Nanobody design against small ribosomal subunit protein bS20

The target is small ribosomal subunit protein bS20 from Bacteria candidate phyla.

Target sequence: MPNLRTSIKDLRQTKRRTVFNDRLRNRIKKATKRFNTLIEEKKLDEATKALPQVNKVLDKAAKKHIIKKGNASRNKSRLASKLNKLAQDNVNTSKKSD

Starting nanobody, numbered sequentially: QVQLQESGGGLVQAGGSLRLSCAASAADIRDYIMGWYRQAPGKERAAAAAAFVYPGGTAADSVKGRFTISRDNAKNTVYLQMNSLKPEDTAVYYCAARRFGENSRWYWGQGTQVTVSS

Structure prediction before any mutation:
Amino acid sequence: MPNLRTSIKDLRQTKRRTVFNDRLRNRIKKATKRFNTLIEEKKLDEATKALPQVNKVLDKAAKKHIIKKGNASRNKSRLASKLNKLAQDNVNTSKKSD
Amino acid sequence: QVQLQESGGGLVQAGGSLRLSCAASAADIRDYIMGWYRQAPGKERAAAAAAFVYPGGTAADSVKGRFTISRDNAKNTVYLQMNSLKPEDTAVYYCAARRFGENSRWYWGQGTQVTVSS
């Protein structure tokens, strides 16, 4: 005996959650692409500024159960490794200039 | 220009821990990208755990889980916490710094010896 109002409420809640989840997945994709572009262009300072924003979106997605906690951790580690490698390459280039 | 002094090295048993310190002077570490490097006997200098501290107060995550980099702005000092040490971690550990936002050089400390015995 569920009434019509209860069923409509459940459908509206499901739709809002779907829109929210899709928007957050898109934010992850866009932020990650920007970070990777900065890495490919060897823009150490700009990539350094971008990494916290990507990590924030990954952490939010894990908190909302859109991605698994382990998935978020692996992605953050992979992105940090890219930034650290870019910094190391910058160090090695400077050493040769010395 | 920034001057860097490492300390905290020494002899430690395998499985043990050490905390290295890099005290900076003549500059504010908040303006620098800073990292730890190591050089084992007969090998080229390489990033220790591939970890750096970046401007803005956000430390980069440590790589591989055994080494953690951190900073104390009040003491103008960067740390390398080394856990679960292994004989292959034996090396001279160097602190390096580059000023953020400039096409600048990297500055290096004198190094501190870490020796891990079996």

Every structure and binding effect described here is a computational prediction, not a measurement.

Trial 1 assesses F52M/G101W, and the variant is predicted to bind far less strongly than the reference, here the starting nanobody. In the reference, CDR2 Phe52 rests against target Asn84 and Ala87, and the backbone of CDR3 Gly101 hydrogen bonds to target Asp45. The variant cannot be placed reliably, and either the lost ring or the added bulk could be responsible.

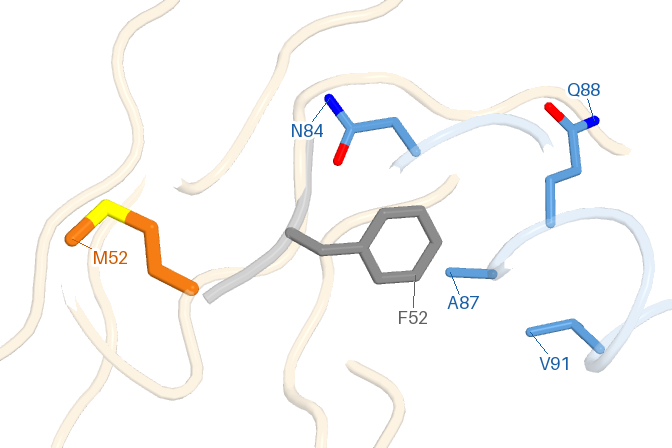
F52M overlaid on the reference pose near target Asn84, Ala87 and Gln88, with the old side chain gray, the new one orange and target residues blue. Throughout, dashed lines are the polar contacts of just the one model drawn; only those that persist from model to model count as bonds in the text.

In trial 2, the predicted outcome of F100K for target engagement is a large loss. CDR3 Phe100 lies against target Asp45, Thr48 and Lys49. Lysine could in principle pair with Asp45, but no dependable pose emerges, suggesting that nonpolar packing matters more here than an added charge.

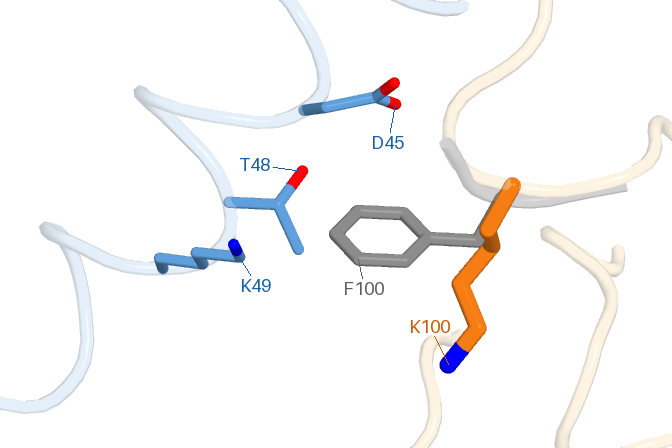
F100K overlaid on the reference pose beside target Asp45, Thr48 and Lys49.

In trial 3, the W106S variant has a much weaker modelled hold on the target. CDR3 Trp106 hydrogen bonds to target Asn90 and covers target Val91. The new pose is uncertain, but serine probably lacks the reach and surface to do both jobs.

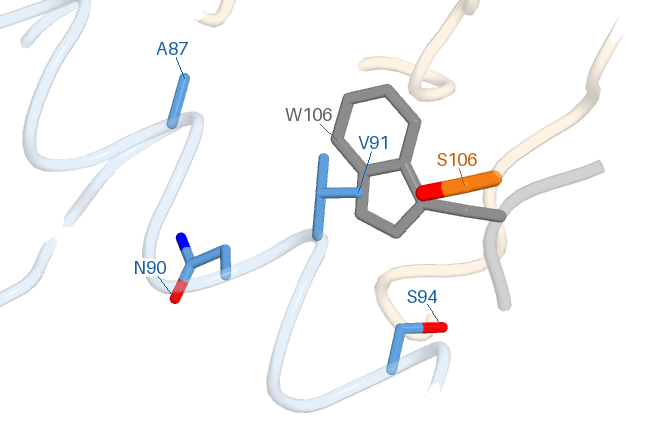
W106S with target Ala87, Asn90, Val91 and Ser94.

With R98L in trial 4, predicted affinity falls sharply. CDR3 Arg98 forms a salt bridge with target Asp45 and a hydrogen bond with target Asn90. A leucine side chain can make neither, which likely explains why the model finds no convincing complex.

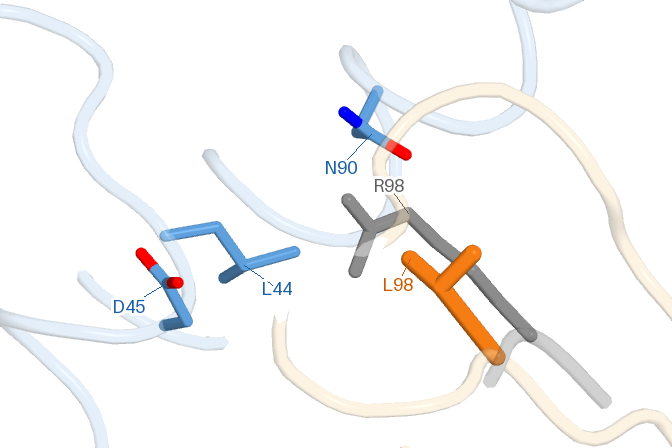
R98L with target Leu44, Asp45 and Asn90.

Trial 5 assesses T58I/F100L/S104E, which is predicted to bind less strongly than the reference. Leu100 keeps the contacts of Phe100. CDR2 position 58 goes from no consistent contact to brushing target Ala80 and Asn84, while CDR3 position 104 stays marginal. Binder Ile33 gains target Thr48, but binder Ala47 leaves target Gln88 and binder Tyr54 loses its hydrogen bond to target Asn84. No single change can be blamed.

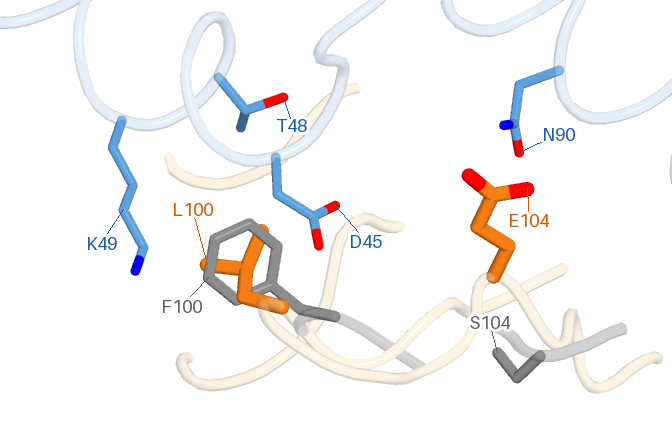
F100L and S104E with target Asp45, Thr48, Lys49 and Asn90.

In trial 6, the computed outcome of F52L/F100R/G101L is a large loss of engagement, with no reliable pose. The variant gives up the rings lying against target Asn84 and Thr48 and adds bulk near target Asp45. Arg100 may repeat the problem of Lys100, though the effects cannot be separated.

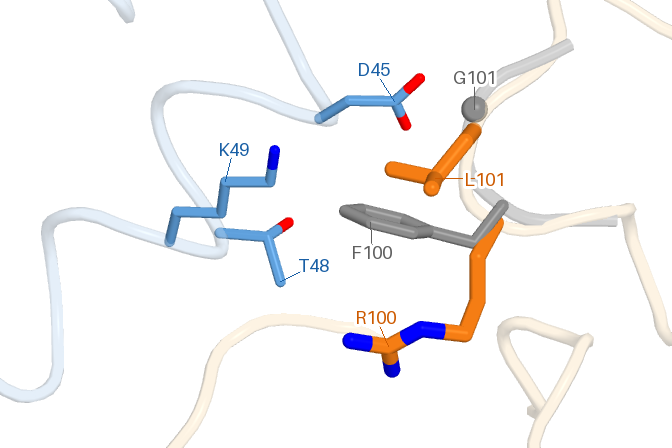
F100R and G101L overlaid on the reference pose beside target Asp45, Thr48 and Lys49.

In trial 7, the A51Y/R98T/R105Y variant has a far weaker predicted hold. In the reference, CDR2 Ala51 and CDR3 Arg105 only graze target Asn84 and Asp98, respectively. The variant's placement is uncertain, and losing the Arg98 salt bridge is a plausible cause, given trial 4.

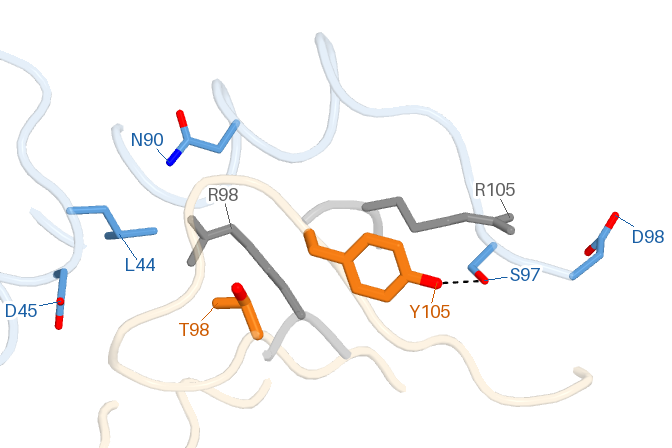
R105Y and R98T with target Asp45, Asn90, Ser97 and Asp98.

With A51P/F52Y/F100D in trial 8, modelled affinity falls steeply and no trustworthy pose remains. Proline constrains the CDR2 backbone, tyrosine adds a hydroxyl to the ring beside target Asn84, and aspartate puts a negative charge near target Asp45. Any of these might contribute.

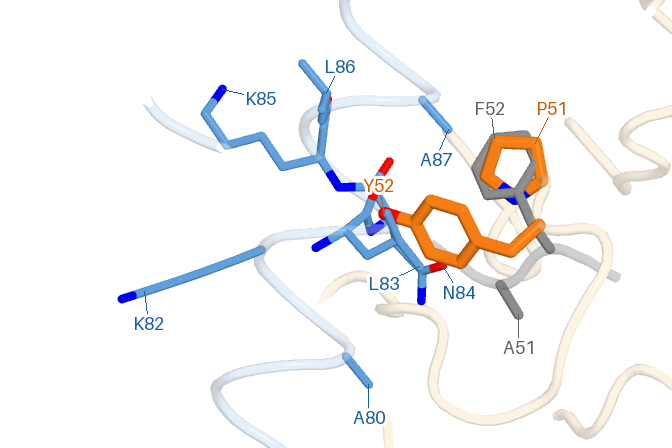
F52Y and A51P overlaid on the reference pose near target Leu83, Asn84 and Ala87.

Trial 9 assesses A50H/F100K/G101Y, which is predicted to bind much less strongly than the reference. Larger residues replace CDR2 Ala50 and Gly101, whose backbones hydrogen bond to target Asn84 and Asp45, respectively. No clear pose results, and since F100K alone does similar damage, little can be learned about the other changes.

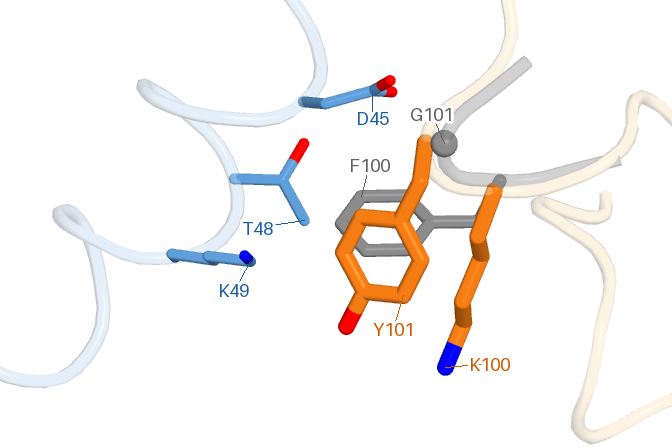
G101Y and F100K overlaid on the reference pose beside target Asp45, Thr48 and Lys49.

In trial 10, the predicted outcome of A50L/F100D/R105K is a loss of engagement. The changes enlarge Ala50 beside target Asn84, swap the Phe100 ring for a charge and keep the peripheral position 105 positive. The pose is again unreliable. Charge at position 100 is a recurring suspect, though not isolated here.

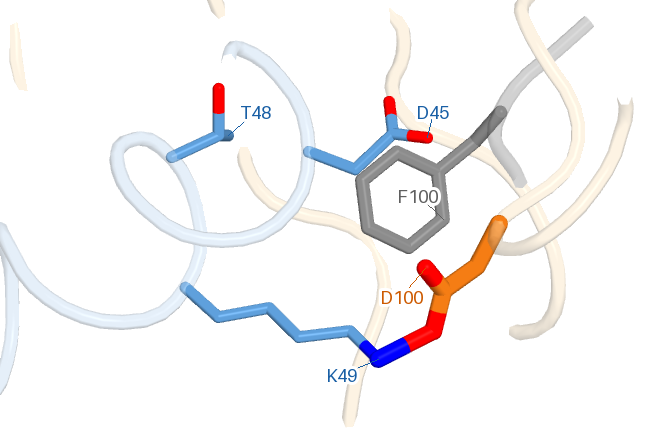
F100D with target Asp45, Thr48 and Lys49.

In trial 11, the Y54L/G101A variant has a much weaker computed hold and no settled pose. CDR2 Tyr54 lies against target Thr48 and Leu83 and hydrogen bonds to target Asn84. Leucine may cover this surface poorly, or even a methyl group at position 101 may disturb CDR3.

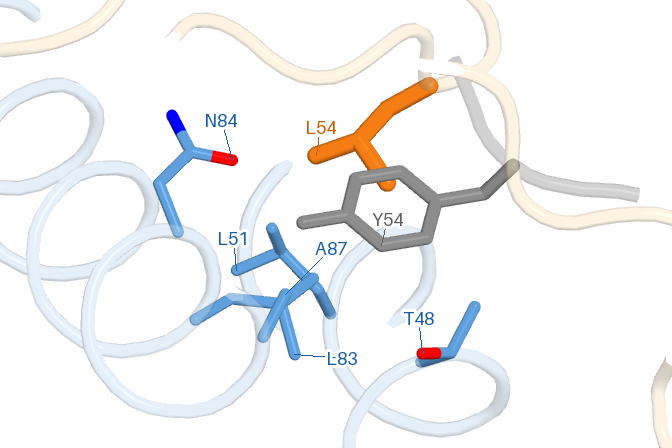
Y54L overlaid on the reference pose among target Thr48, Leu83, Asn84 and Ala87.

With F52H/Y54F in trial 12, predicted affinity rises, and the variant becomes the reference. His52 keeps the packing of Phe52, adds target Gln88 and hydrogen bonds to target Asn84 through both side chain and backbone. Phe54 gives up the tyrosine's hydrogen bond but lies against target Thr48, Leu83, Asn84 and Ala87. Binder Thr58 now reaches target Leu51, and binder Ala60 reaches target Ala80 and Asn84. The pair seems to move the polar role to position 52 while keeping a ring at 54, and neither change earns the credit alone.

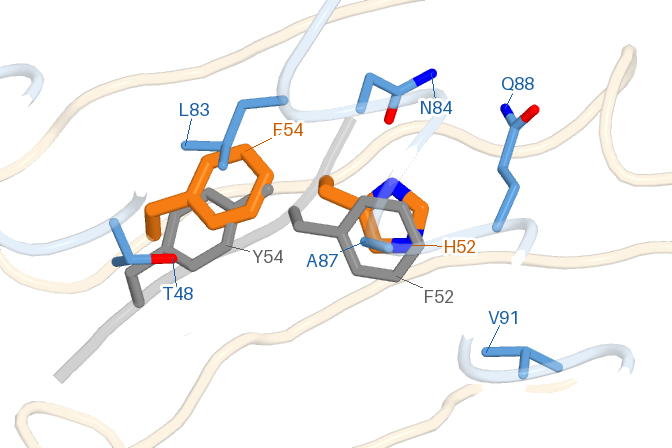
Y54F and F52H with target Thr48, Leu83, Asn84, Ala87 and Gln88.

Trial 13 assesses W106V/Y107K, which is predicted to bind far less strongly than the new reference. There, Trp106 engages target Asn90 and Val91 and makes backbone hydrogen bonds with target Ser97, which CDR3 Tyr107 also touches. The variant has no dependable pose. As in trial 3, a small residue probably cannot replace the indole, although Lys107 may contribute.

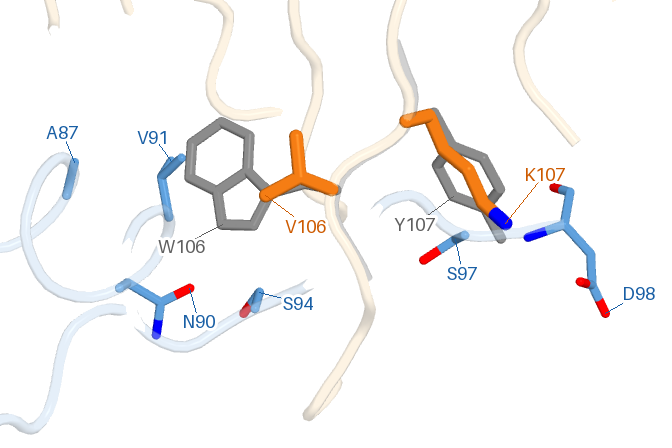
W106V and Y107K overlaid on the reference pose near target Asn90, Val91 and Ser97.

In trial 14, the modelled outcome of G101W is a large loss of engagement, with no credible pose. Gly101 only skims target Asp45 in this reference, so lost contacts do not explain the result. The loop may need glycine's small size or backbone freedom, which would fit every replacement tried here.

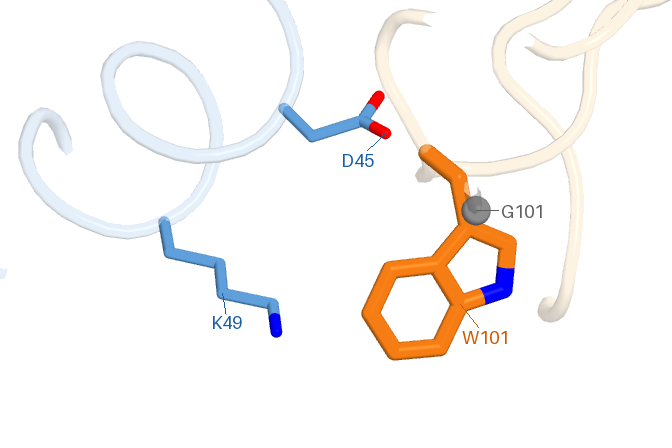
G101W overlaid on the reference pose near target Asp45 and Lys49.

In trial 15, the F100I variant has a stronger predicted hold and becomes the reference. Ile100 meets the same target Asp45, Thr48 and Lys49 as Phe100, so the contacts do not explain the gain. A compact, branched nonpolar side chain may simply fit better, and an aromatic ring appears unnecessary.

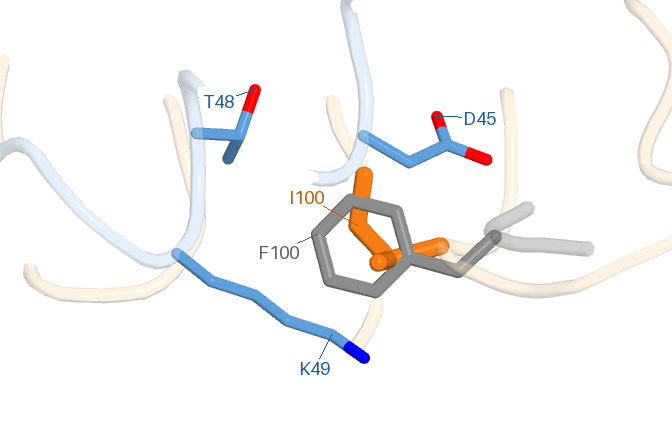
F100I with target Asp45, Thr48 and Lys49.

With A50S/H52Q/P55H in trial 16, computed affinity falls sharply, and the nanobody adopts a different pose. Position 50 loses target Gln88, and Gln52 merely grazes target Asp45 where His52 engaged Asn84, Ala87 and Gln88. In CDR2, Pro55 touched target Thr48, whereas His55 contacts Leu44, Asp45 and Thr48 and hydrogen bonds to the latter two. These new contacts apparently cannot make up for those lost around Asn84.

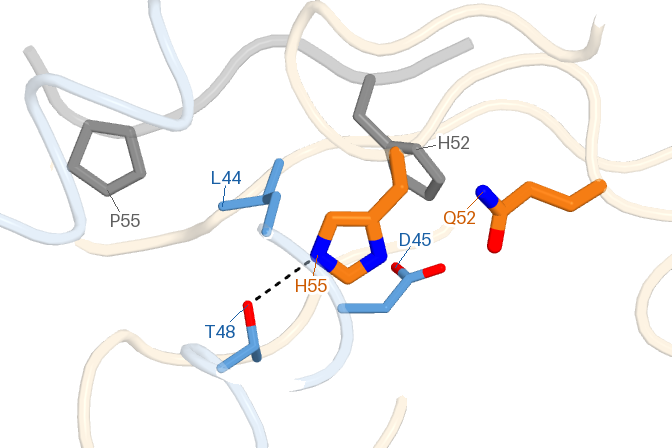
P55H and H52Q, with the old binder overlaid on the new pose, near target Leu44, Asp45 and Thr48.

Trial 17 assesses A50V/V53I/T58I, which is predicted to bind more strongly and becomes the reference. Thr58 touched target Leu51 and Ala80 and hydrogen bonded to Asn55, whereas Ile58 rests on target Leu51 and Pro52, a suitably nonpolar patch. Val50 loses target Gln88, which binder Ala49 picks up, and CDR2 position 53 still makes no consistent contact. Binder Ser62 gains a hydrogen bond to target Asn84, while His52 keeps only its side-chain hydrogen bond to that residue. T58I also appears in the unfavorable trial 5, so any benefit may depend on the other changes.

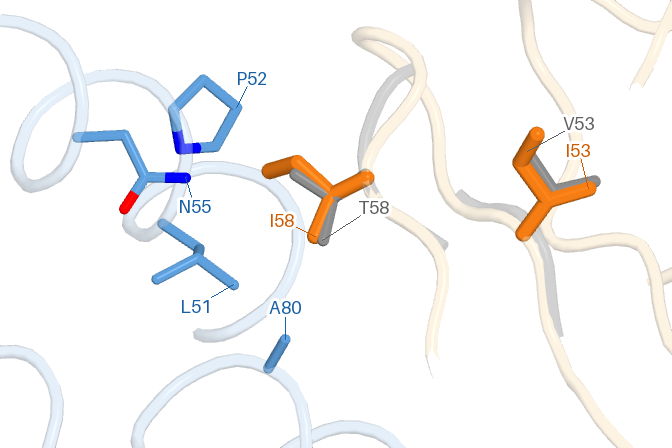
T58I and V53I with target Leu51, Pro52, Asn55 and Ala80.

This variant is the best overall, carrying A50V/F52H/V53I/Y54F/T58I/F100I. It is predicted to bind far better than the starting nanobody, with a confidently modelled interface.

Final sequence: QVQLQESGGGLVQAGGSLRLSCAASAADIRDYIMGWYRQAPGKERAAAAVAHIFPGGIAADSVKGRFTISRDNAKNTVYLQMNSLKPEDTAVYYCAARRIGENSRWYWGQGTQVTVSS

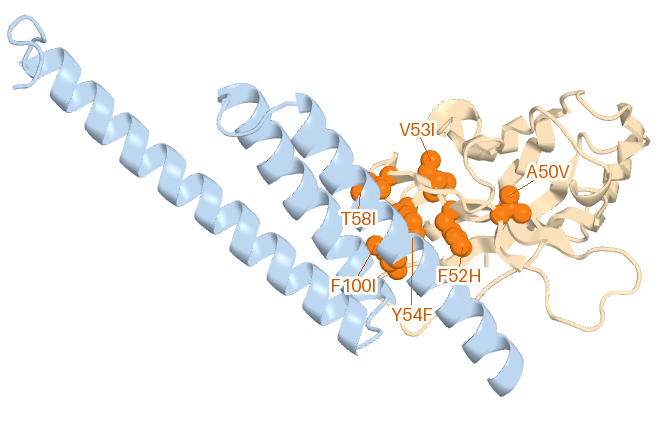
The final complex, with the target pale blue, the binder pale orange and side chains that differ from the start as orange spheres.

The predictions favor a binder that covers the target's helical surface with nonpolar side chains and a few well-placed polar ones. In CDR3, they favor Arg98 for a salt bridge to target Asp45, a nonpolar residue at 100 (isoleucine over phenylalanine) against target Thr48 and Lys49, glycine at 101, and Trp106 against target Asn90 and Val91. In CDR2, they favor His52 hydrogen bonding to target Asn84 together with Phe54 over target Thr48 and Leu83 and, more tentatively, Ile58 on target Leu51 and Pro52. CDR1 Ile33 covers target Leu44, while framework Tyr37 and Trp108 meet target Val91 and framework Ala60 and Ser62 meet target Asn84, though these positions are untested. The predictions argue against charge at 100, bulk at 101, small residues at 106, removing Arg98, and CDR2 changes that trade away the contacts around target Asn84.